A lone phenylalanine stands out among the leucines, glycines and charged side chains at this site on phage minor tail protein G from Providencia. The binder is an 87-residue helical minibinder, and every structure and binding effect described here is inferred by computation, not observed.

Target: MFLKKKEIKIGEEVIILSELTALQRAEYFELLVHQDSELENLKGHALGAKANRHGVEQLTWIVSRSIWNTDRNRDIETIYQEILDNWGDSALKAAFDTASKLSGMSNDSDPSEKEGQEAQEPESLEK

Starting binder: SLEEIREKFLDFIDEFREENGEDDPENIEELVEELKEAVNEVIDEYIAAGNDDVSDAIDDIAKAYIKLFRKFIKAYSDFIKFVMKLQ

Computed backbone of the complex, before any changes:
């Protein structure tokens, strides 16, 4: 079983993104549950600031694992931190969109018939 | 007021639908329905309890919306900006 891959261009650089494994998708859900617990007692601007940080962390988590799956010899935390420190919002969102589509994790990215030969519809399309 | 807040959230939802409905209309309409249900449920509960704490109502709606907007990450930052302006 091989993970799907796709190249995207960010500025002048080309990066390769990969489908996330089933375990990585489950770990992402665990991240979301943890982040929800951090919001539970926040109010006002503190709630908004933390939620905004969570959004960046969510995108970066997915993209870092997508890149890491193409070269598992690299250190995942180094990839994660490089993205956090160096990637602009537009690049991060474009990479996230591609990684999510490859992984069957995005309802708004259900493409179409042309992209994948046999797209899988995992239950993550449900609530 | 609670009714003013309800109207502002409904207006944000309608703007979100107009900006994003072409890209993925079936999923956007499902999300819009869930968003409208969430704001109405929170506001109706506050009104029924006689609770006029607008700031708490905004926070409760925001927490529900944060979970719902994970389905459509493009709008997530726009929503957070909207909520912070209400605060």
């Amino acid at each position: 079983m091989f993970l799907k891959k796709k190249e995207i261009k960010i500025g002048e650089e080309v990066i390769i993104l990969s489908e996330l494994t089933a375990l990585q998708r489950a770990e992402y859900f665990e991240l979301l549950v943890h982040q929800d617990s951090e919001l539970e007692n926040l109010k006002g601007h503190a709630l908004g600031a933390k939620a905004n940080r969570h959004g960046v962390e969510q995108l970066t988590w997915i993209v870092s694992r997508s890149i890491w799956n193409t070269d598992r010899n690299r250190d995942i935390e180094t990839i994660y931190q490089e993205i956090l420190d160096n990637w602009g919002d537009s690049a991060l969102k474009a990479a996230f969109d591609t990684a999510s589509k490859l992984s069957g994790m995005s309802n708004d990215s259900d493409p179409s018939e042309k992209e994948g030969q046999e797209a899988q519809e995992p239950e993550s399309l449900e609530k | 007021s609670l009714e003013e807040i309800r109207e502002k959230f409904l207006d944000f939802i309608d703007e979100f639908r107009e900006e994003n409905g072409e890209d993925d209309p079936e999923n956007i309409e499902e999300l819009v329905e869930e968003l409208k249900e969430a704001v109405n449920e929170v506001i109706d509960e506050y009104i029924a309890a006689g609770n006029d704490d607008v700031s708490d109502a905004i926070d409760d709606i925001a927490k529900a919306y944060i979970k719902l907007f994970r389905k459509f990450i493009k709008a997530y930052s726009d929503f957070i900006k909207f909520v912070m302006k209400l605060q």

The phenylalanine is target F96, which together with target L59 meets binder I73. Along the binder's third helix, D56 forms a salt bridge with target K43, D59 and K63 hydrogen-bond to the backbone of the target's E40–G44 stretch, and R70 pairs with target D36. Binder Y76, I80 and M84 cover the target helix running from G48 to G55.

Mutations are always in the binder. Each variant is built on and compared with the reference, meaning the best design so far.

## Variant 1

Taken together, E22G, Y65V and K71R are predicted to leave binding about as tight as in the starting design. Positions 22 and 65 make no stable target contact before or after. R71 newly grazes target M105 and N107, while binder S77 loses its hydrogen bond to target K93. The reference stays.

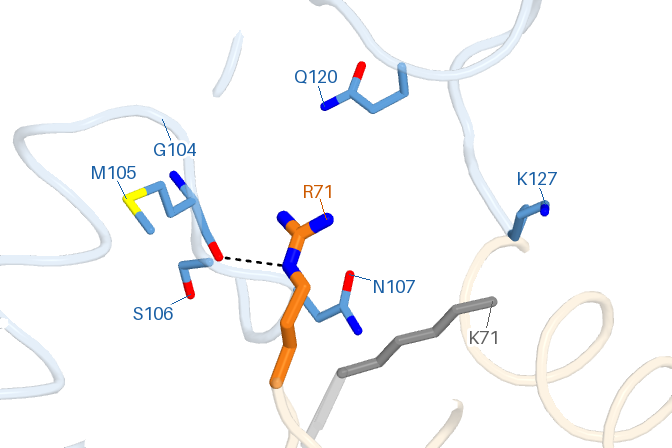
K71R near target M105, S106 and N107, with the old side chain gray, the new one orange and target residues blue. Here and below, any dashes link polar atoms that lie close in one sampled model; the description keeps to bonds found in a majority of the models.

## Variant 2

If Y76F, M84K and Q87D are applied, binding is predicted to drop sharply, and the binder cannot be placed reliably. F76 lacks the hydroxyl that probably supplies the tyrosine's hydrogen bond to the backbone of target A51. The other mutations put charges where M84 and Q87 rest against target G48 and G44. Any of these could be responsible.

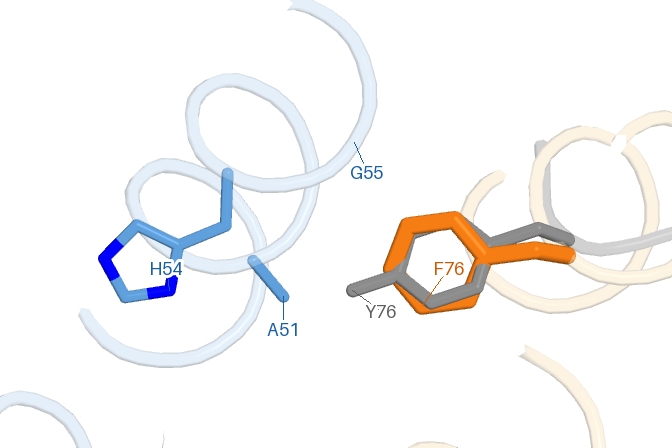
Y76F laid onto the reference pose, with target A51, H54 and G55.

## Variant 3

Applied to this binder, G21K and R70E are predicted to be detrimental, with no dependable bound structure. G21 has no lasting target contact, whereas R70 leans on target L32 and pairs with D36. Glutamate cannot keep that salt bridge, but losing the glycine at the end of the first helix could also matter.

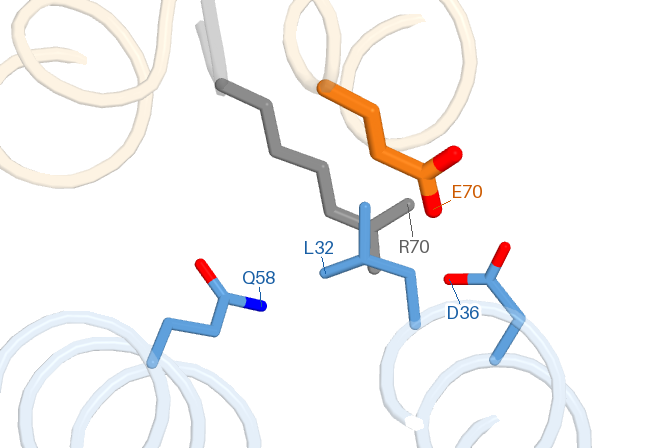
R70E with target L32, D36 and Q58.

## Variant 4

With I66L, K71S and Q87L, the binder likely ranks below the reference in predicted binding, and its placement is uncertain. I66 sits against target L39 and A51, where leucine's different branching may fit less well. Q87 gives up its polar amide beside target G44, and K71 has no stable contact to lose.

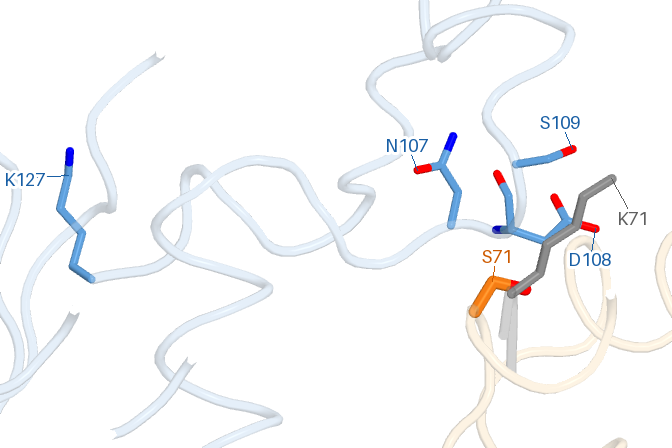
K71S with target N107, D108 and S109.

## Variant 5

Relative to the reference, D59E, R70K and K71P make the predicted interaction much weaker, leaving no trustworthy pose. The first two keep their charges but change the geometry of side chains that meet target G44 and D36. Proline at 71 removes a backbone hydrogen-bond donor and may distort the third helix.

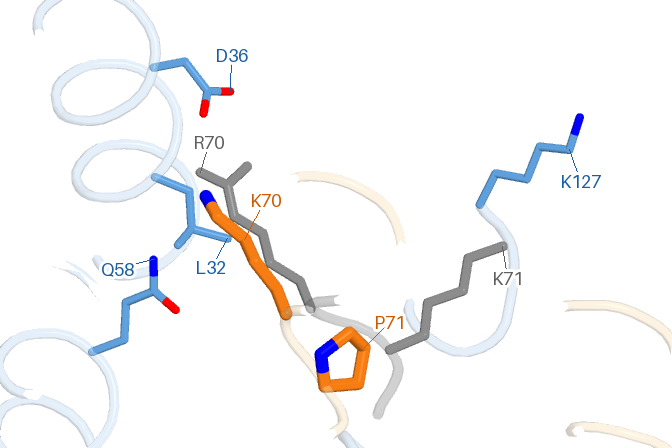
R70K and K71P laid onto the reference pose, with target L32, D36 and Q58.

## Variant 6

The variant with Y76L, S77M and M84V is expected to bind far less tightly than the reference, and no convincing complex emerges. The ring lying over target A51 and G55 goes, as does the serine hydroxyl facing target K93. Valine also has less reach than methionine toward target G48. Their separate costs are unknown.

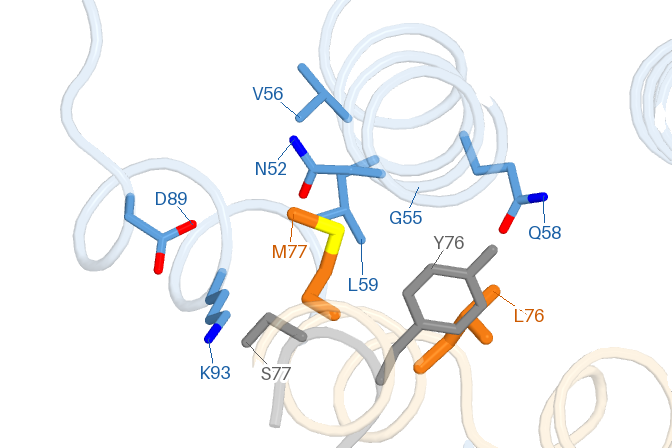
S77M and Y76L with target residues including G55, Q58, D89 and K93.

## Variant 7

If N27K, I73V and S77D are applied, binding is expected to go up. D77 turns a hydrogen bond with target K93 into a salt bridge, a plausible source of the gain despite nearby target D89. The smaller V73 still meets target L59 and F96. K27 loses the backbone hydrogen bond to target N107 and only brushes N107 and D108, while binder F72 leaves D108. This variant becomes the reference.

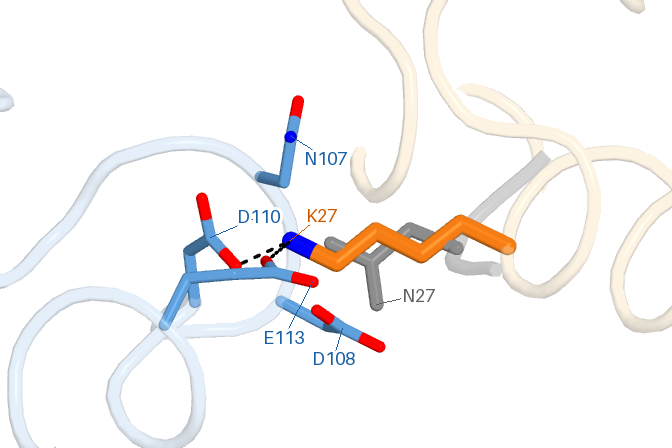
N27K with target N107, D108, D110 and E113.

## Variant 8

On this binder, D23K and K36R are predicted to be beneficial. Position 23 goes from no stable contact to a glancing one with target D108, so replacing an acid with a base may improve the local electrostatics. Position 36 stays off the interface, and binder V73 gains contact with target K93. Both mutations carry forward.

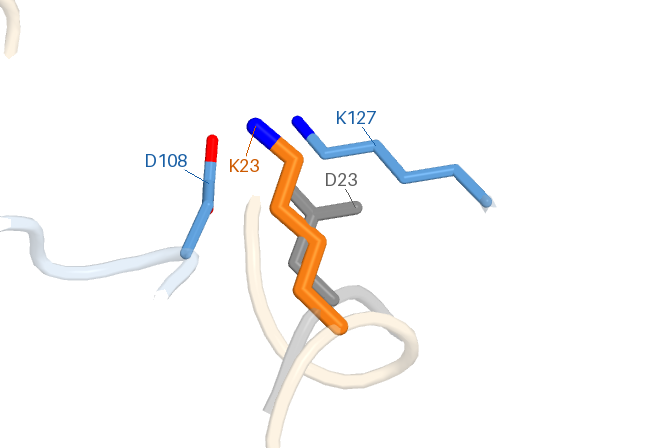
D23K with target D108 and K127, the old binder laid onto the new pose.

## Variant 9

With D59N, K63L and I66V, the binder is expected to rank far below the reference and has no reliable pose. Leucine cannot replace the hydrogen bonds from K63 to the backbone of target E40 and L42. Position 59 loses its charge beside target K43 and G44, and valine offers less surface to target L39. The whole patch is probably weakened.

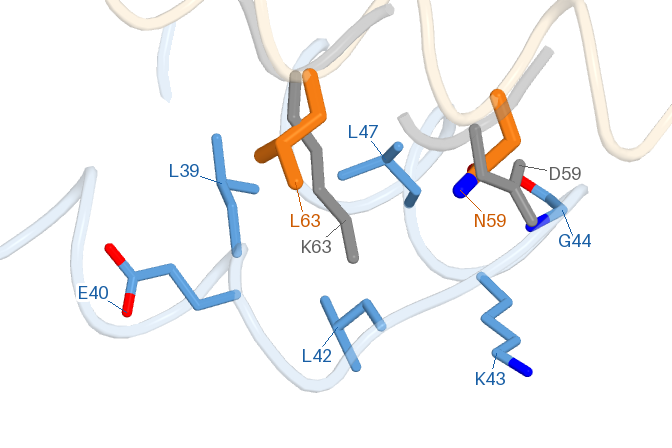
D59N and K63L with target L39, E40, L42, K43, G44 and L47.

## Variant 10

Relative to the reference, E15S and E33D make the modelled interaction much weaker. Neither position holds a target contact before or after, yet binder F72 loses target N107 and binder V73 loses target K93. Serine and aspartate favor helices less than glutamate does, but the contacts do not explain so large a drop.

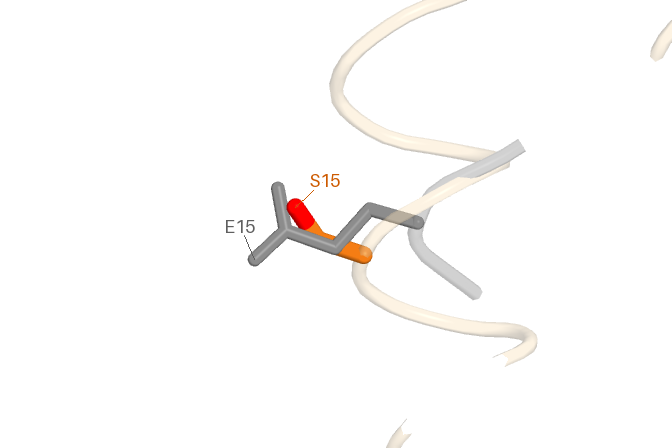
E15S, with no target residue close enough to draw.

## Variant 11

The variant with K23Y, K27S and V73W is predicted to bind less tightly than the reference. W73 keeps target L59 and F96 and reaches G55 and Q58, but loses K93. S27 hydrogen-bonds to the backbone of target N107, while binder F72 loses that residue. Y23 skims target P111 instead of D108. Tryptophan's bulk, or the loss of lysines near the target's acidic tail, may outweigh the new contacts.

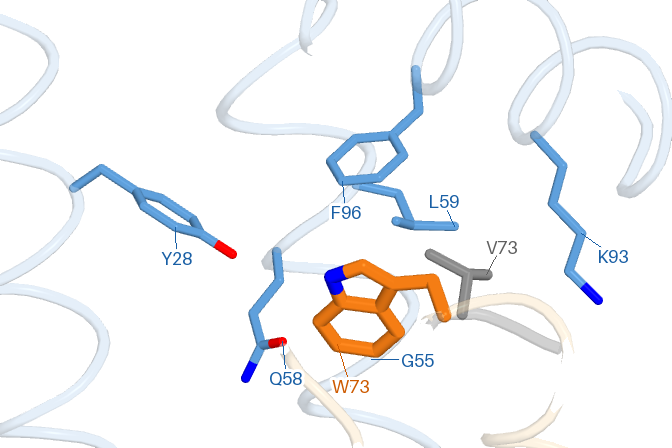
V73W with target residues including G55, Q58, L59, K93 and F96.

## Variant 12

If E30A, R70E and A75P are applied, binding is predicted to rise greatly. The pose shifts, and position 75, previously without a stable contact, sets its proline ring against target L59, K93 and F96. Binder V73 trades target L59 and K93 for M105, and binder I66 loses target A51. Position 30 remains off the interface.

E70 exchanges the salt bridge with target D36 for a close like charge, but hydrogen-bonds to target Q58, as binder Y76 now does too. Since R70E also appears in variant 3, which is predicted to be weaker, its value probably depends on its surroundings. Proline may supply those by stiffening the loop and adding nonpolar contact, though it is not tested alone. This is the new reference.

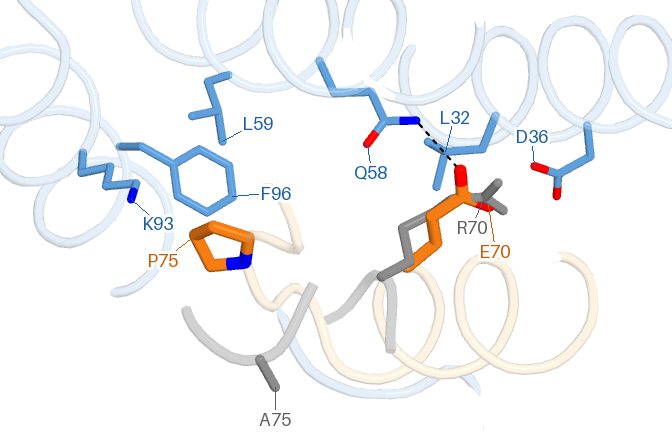
R70E and A75P with target L32, D36, Q58, L59, K93 and F96.

## Variant 13

Applied to this binder, K8A and E22A are predicted to be strongly detrimental. Both first-helix positions lack stable target contacts before and after. The pose nevertheless moves, and binder E70 no longer nestles against target Q58. The contacts leave the cause unclear.

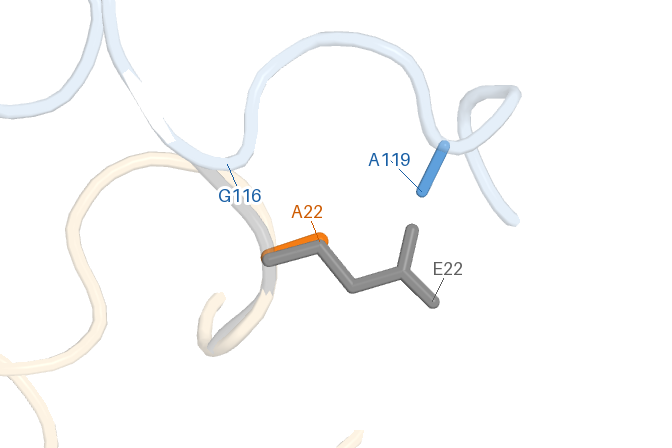
E22A with target G116 and A119, the old binder laid onto the new pose.

## Variant 14

With I5V, E22A and I28Y, the binder likely ranks far below the reference in computed binding, and its position becomes uncertain. None of the original residues holds the target. Shrinking one isoleucine and enlarging another may disturb the binder's own core.

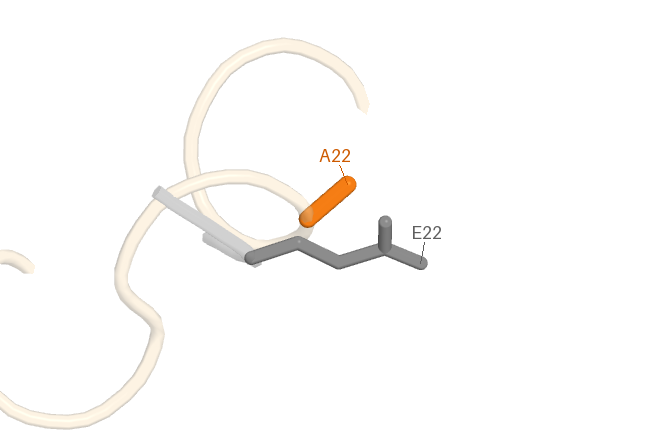
E22A laid onto the reference pose, with no target residue close enough to draw.

## Variant 15

Relative to the reference, E70W, F72L and M84S make the predicted interaction far weaker, with no credible pose. Tryptophan puts a bulky ring where E70 fits against target L32 and hydrogen-bonds to Q58. Position 72 loses the aromatic ring beside target N107, and serine is probably too short to replace methionine against target H45 and G48.

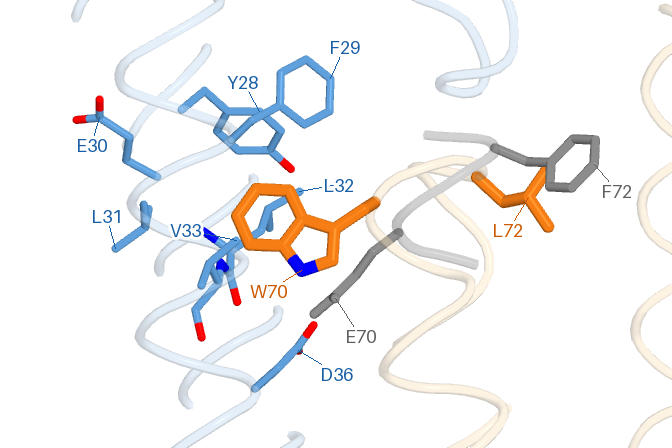
E70W and F72L laid onto the reference pose, with target residues including F29, L32 and D36.

## Variant 16

The variant combining E22A, V54E and F72H is expected to bind much less tightly, again without a dependable pose. Only F72 contacts the target, at N107, and histidine makes that ring more polar. V54E may put a charge into the binder's own packing. Every variant containing E22A fares badly, but it is never isolated, and E22G is tolerated in variant 1.

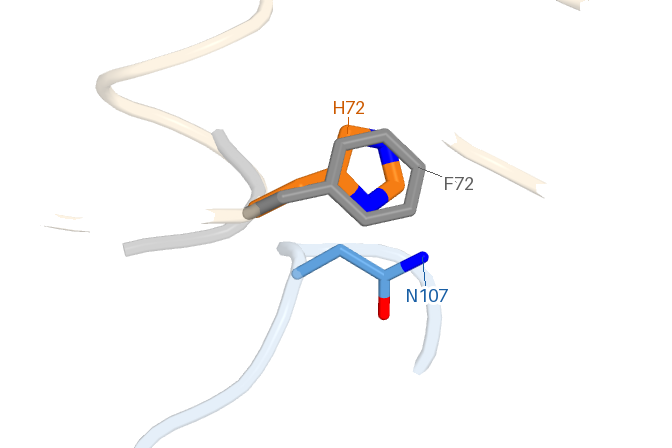
F72H laid onto the reference pose, with target N107.

## What the target wants

The best design is variant 12, carrying D23K, N27K, E30A, K36R, R70E, I73V, A75P and S77D. It is predicted to bind far better than the start, with a confidently modelled interface.

Final binder: SLEEIREKFLDFIDEFREENGEKDPEKIEALVEELREAVNEVIDEYIAAGNDDVSDAIDDIAKAYIKLFEKFVKPYDDFIKFVMKLQ

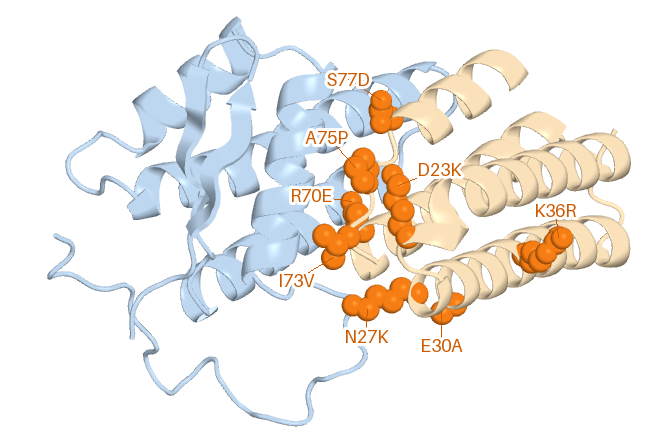
The final complex, with the target pale blue, the binder pale orange and side chains that differ from the start as orange spheres.

The predictions favor compact nonpolar side chains around target F96, supplied by binder V73 and P75, with D77 as an acid for target K93. In that arrangement, binder E70 and Y76 provide hydrogen bonds to target Q58.

At the other end, they favor keeping binder D56 paired with target K43, D59 and K63 bonded to the target backbone, and I66 against target L39. Binder I80 and M84 provide nonpolar cover for target G48 and its neighbors, while F72 lies against target N107. Lysines at binder positions 23 and 27 may suit the acidic tail.

The predictions discourage sets of mutations that put tryptophan at 70 or 73, proline at 71, or remove K63, F72, Y76 or M84, although no single mutation is isolated. Positions away from the interface also need care, since changing only those can bring a large predicted loss.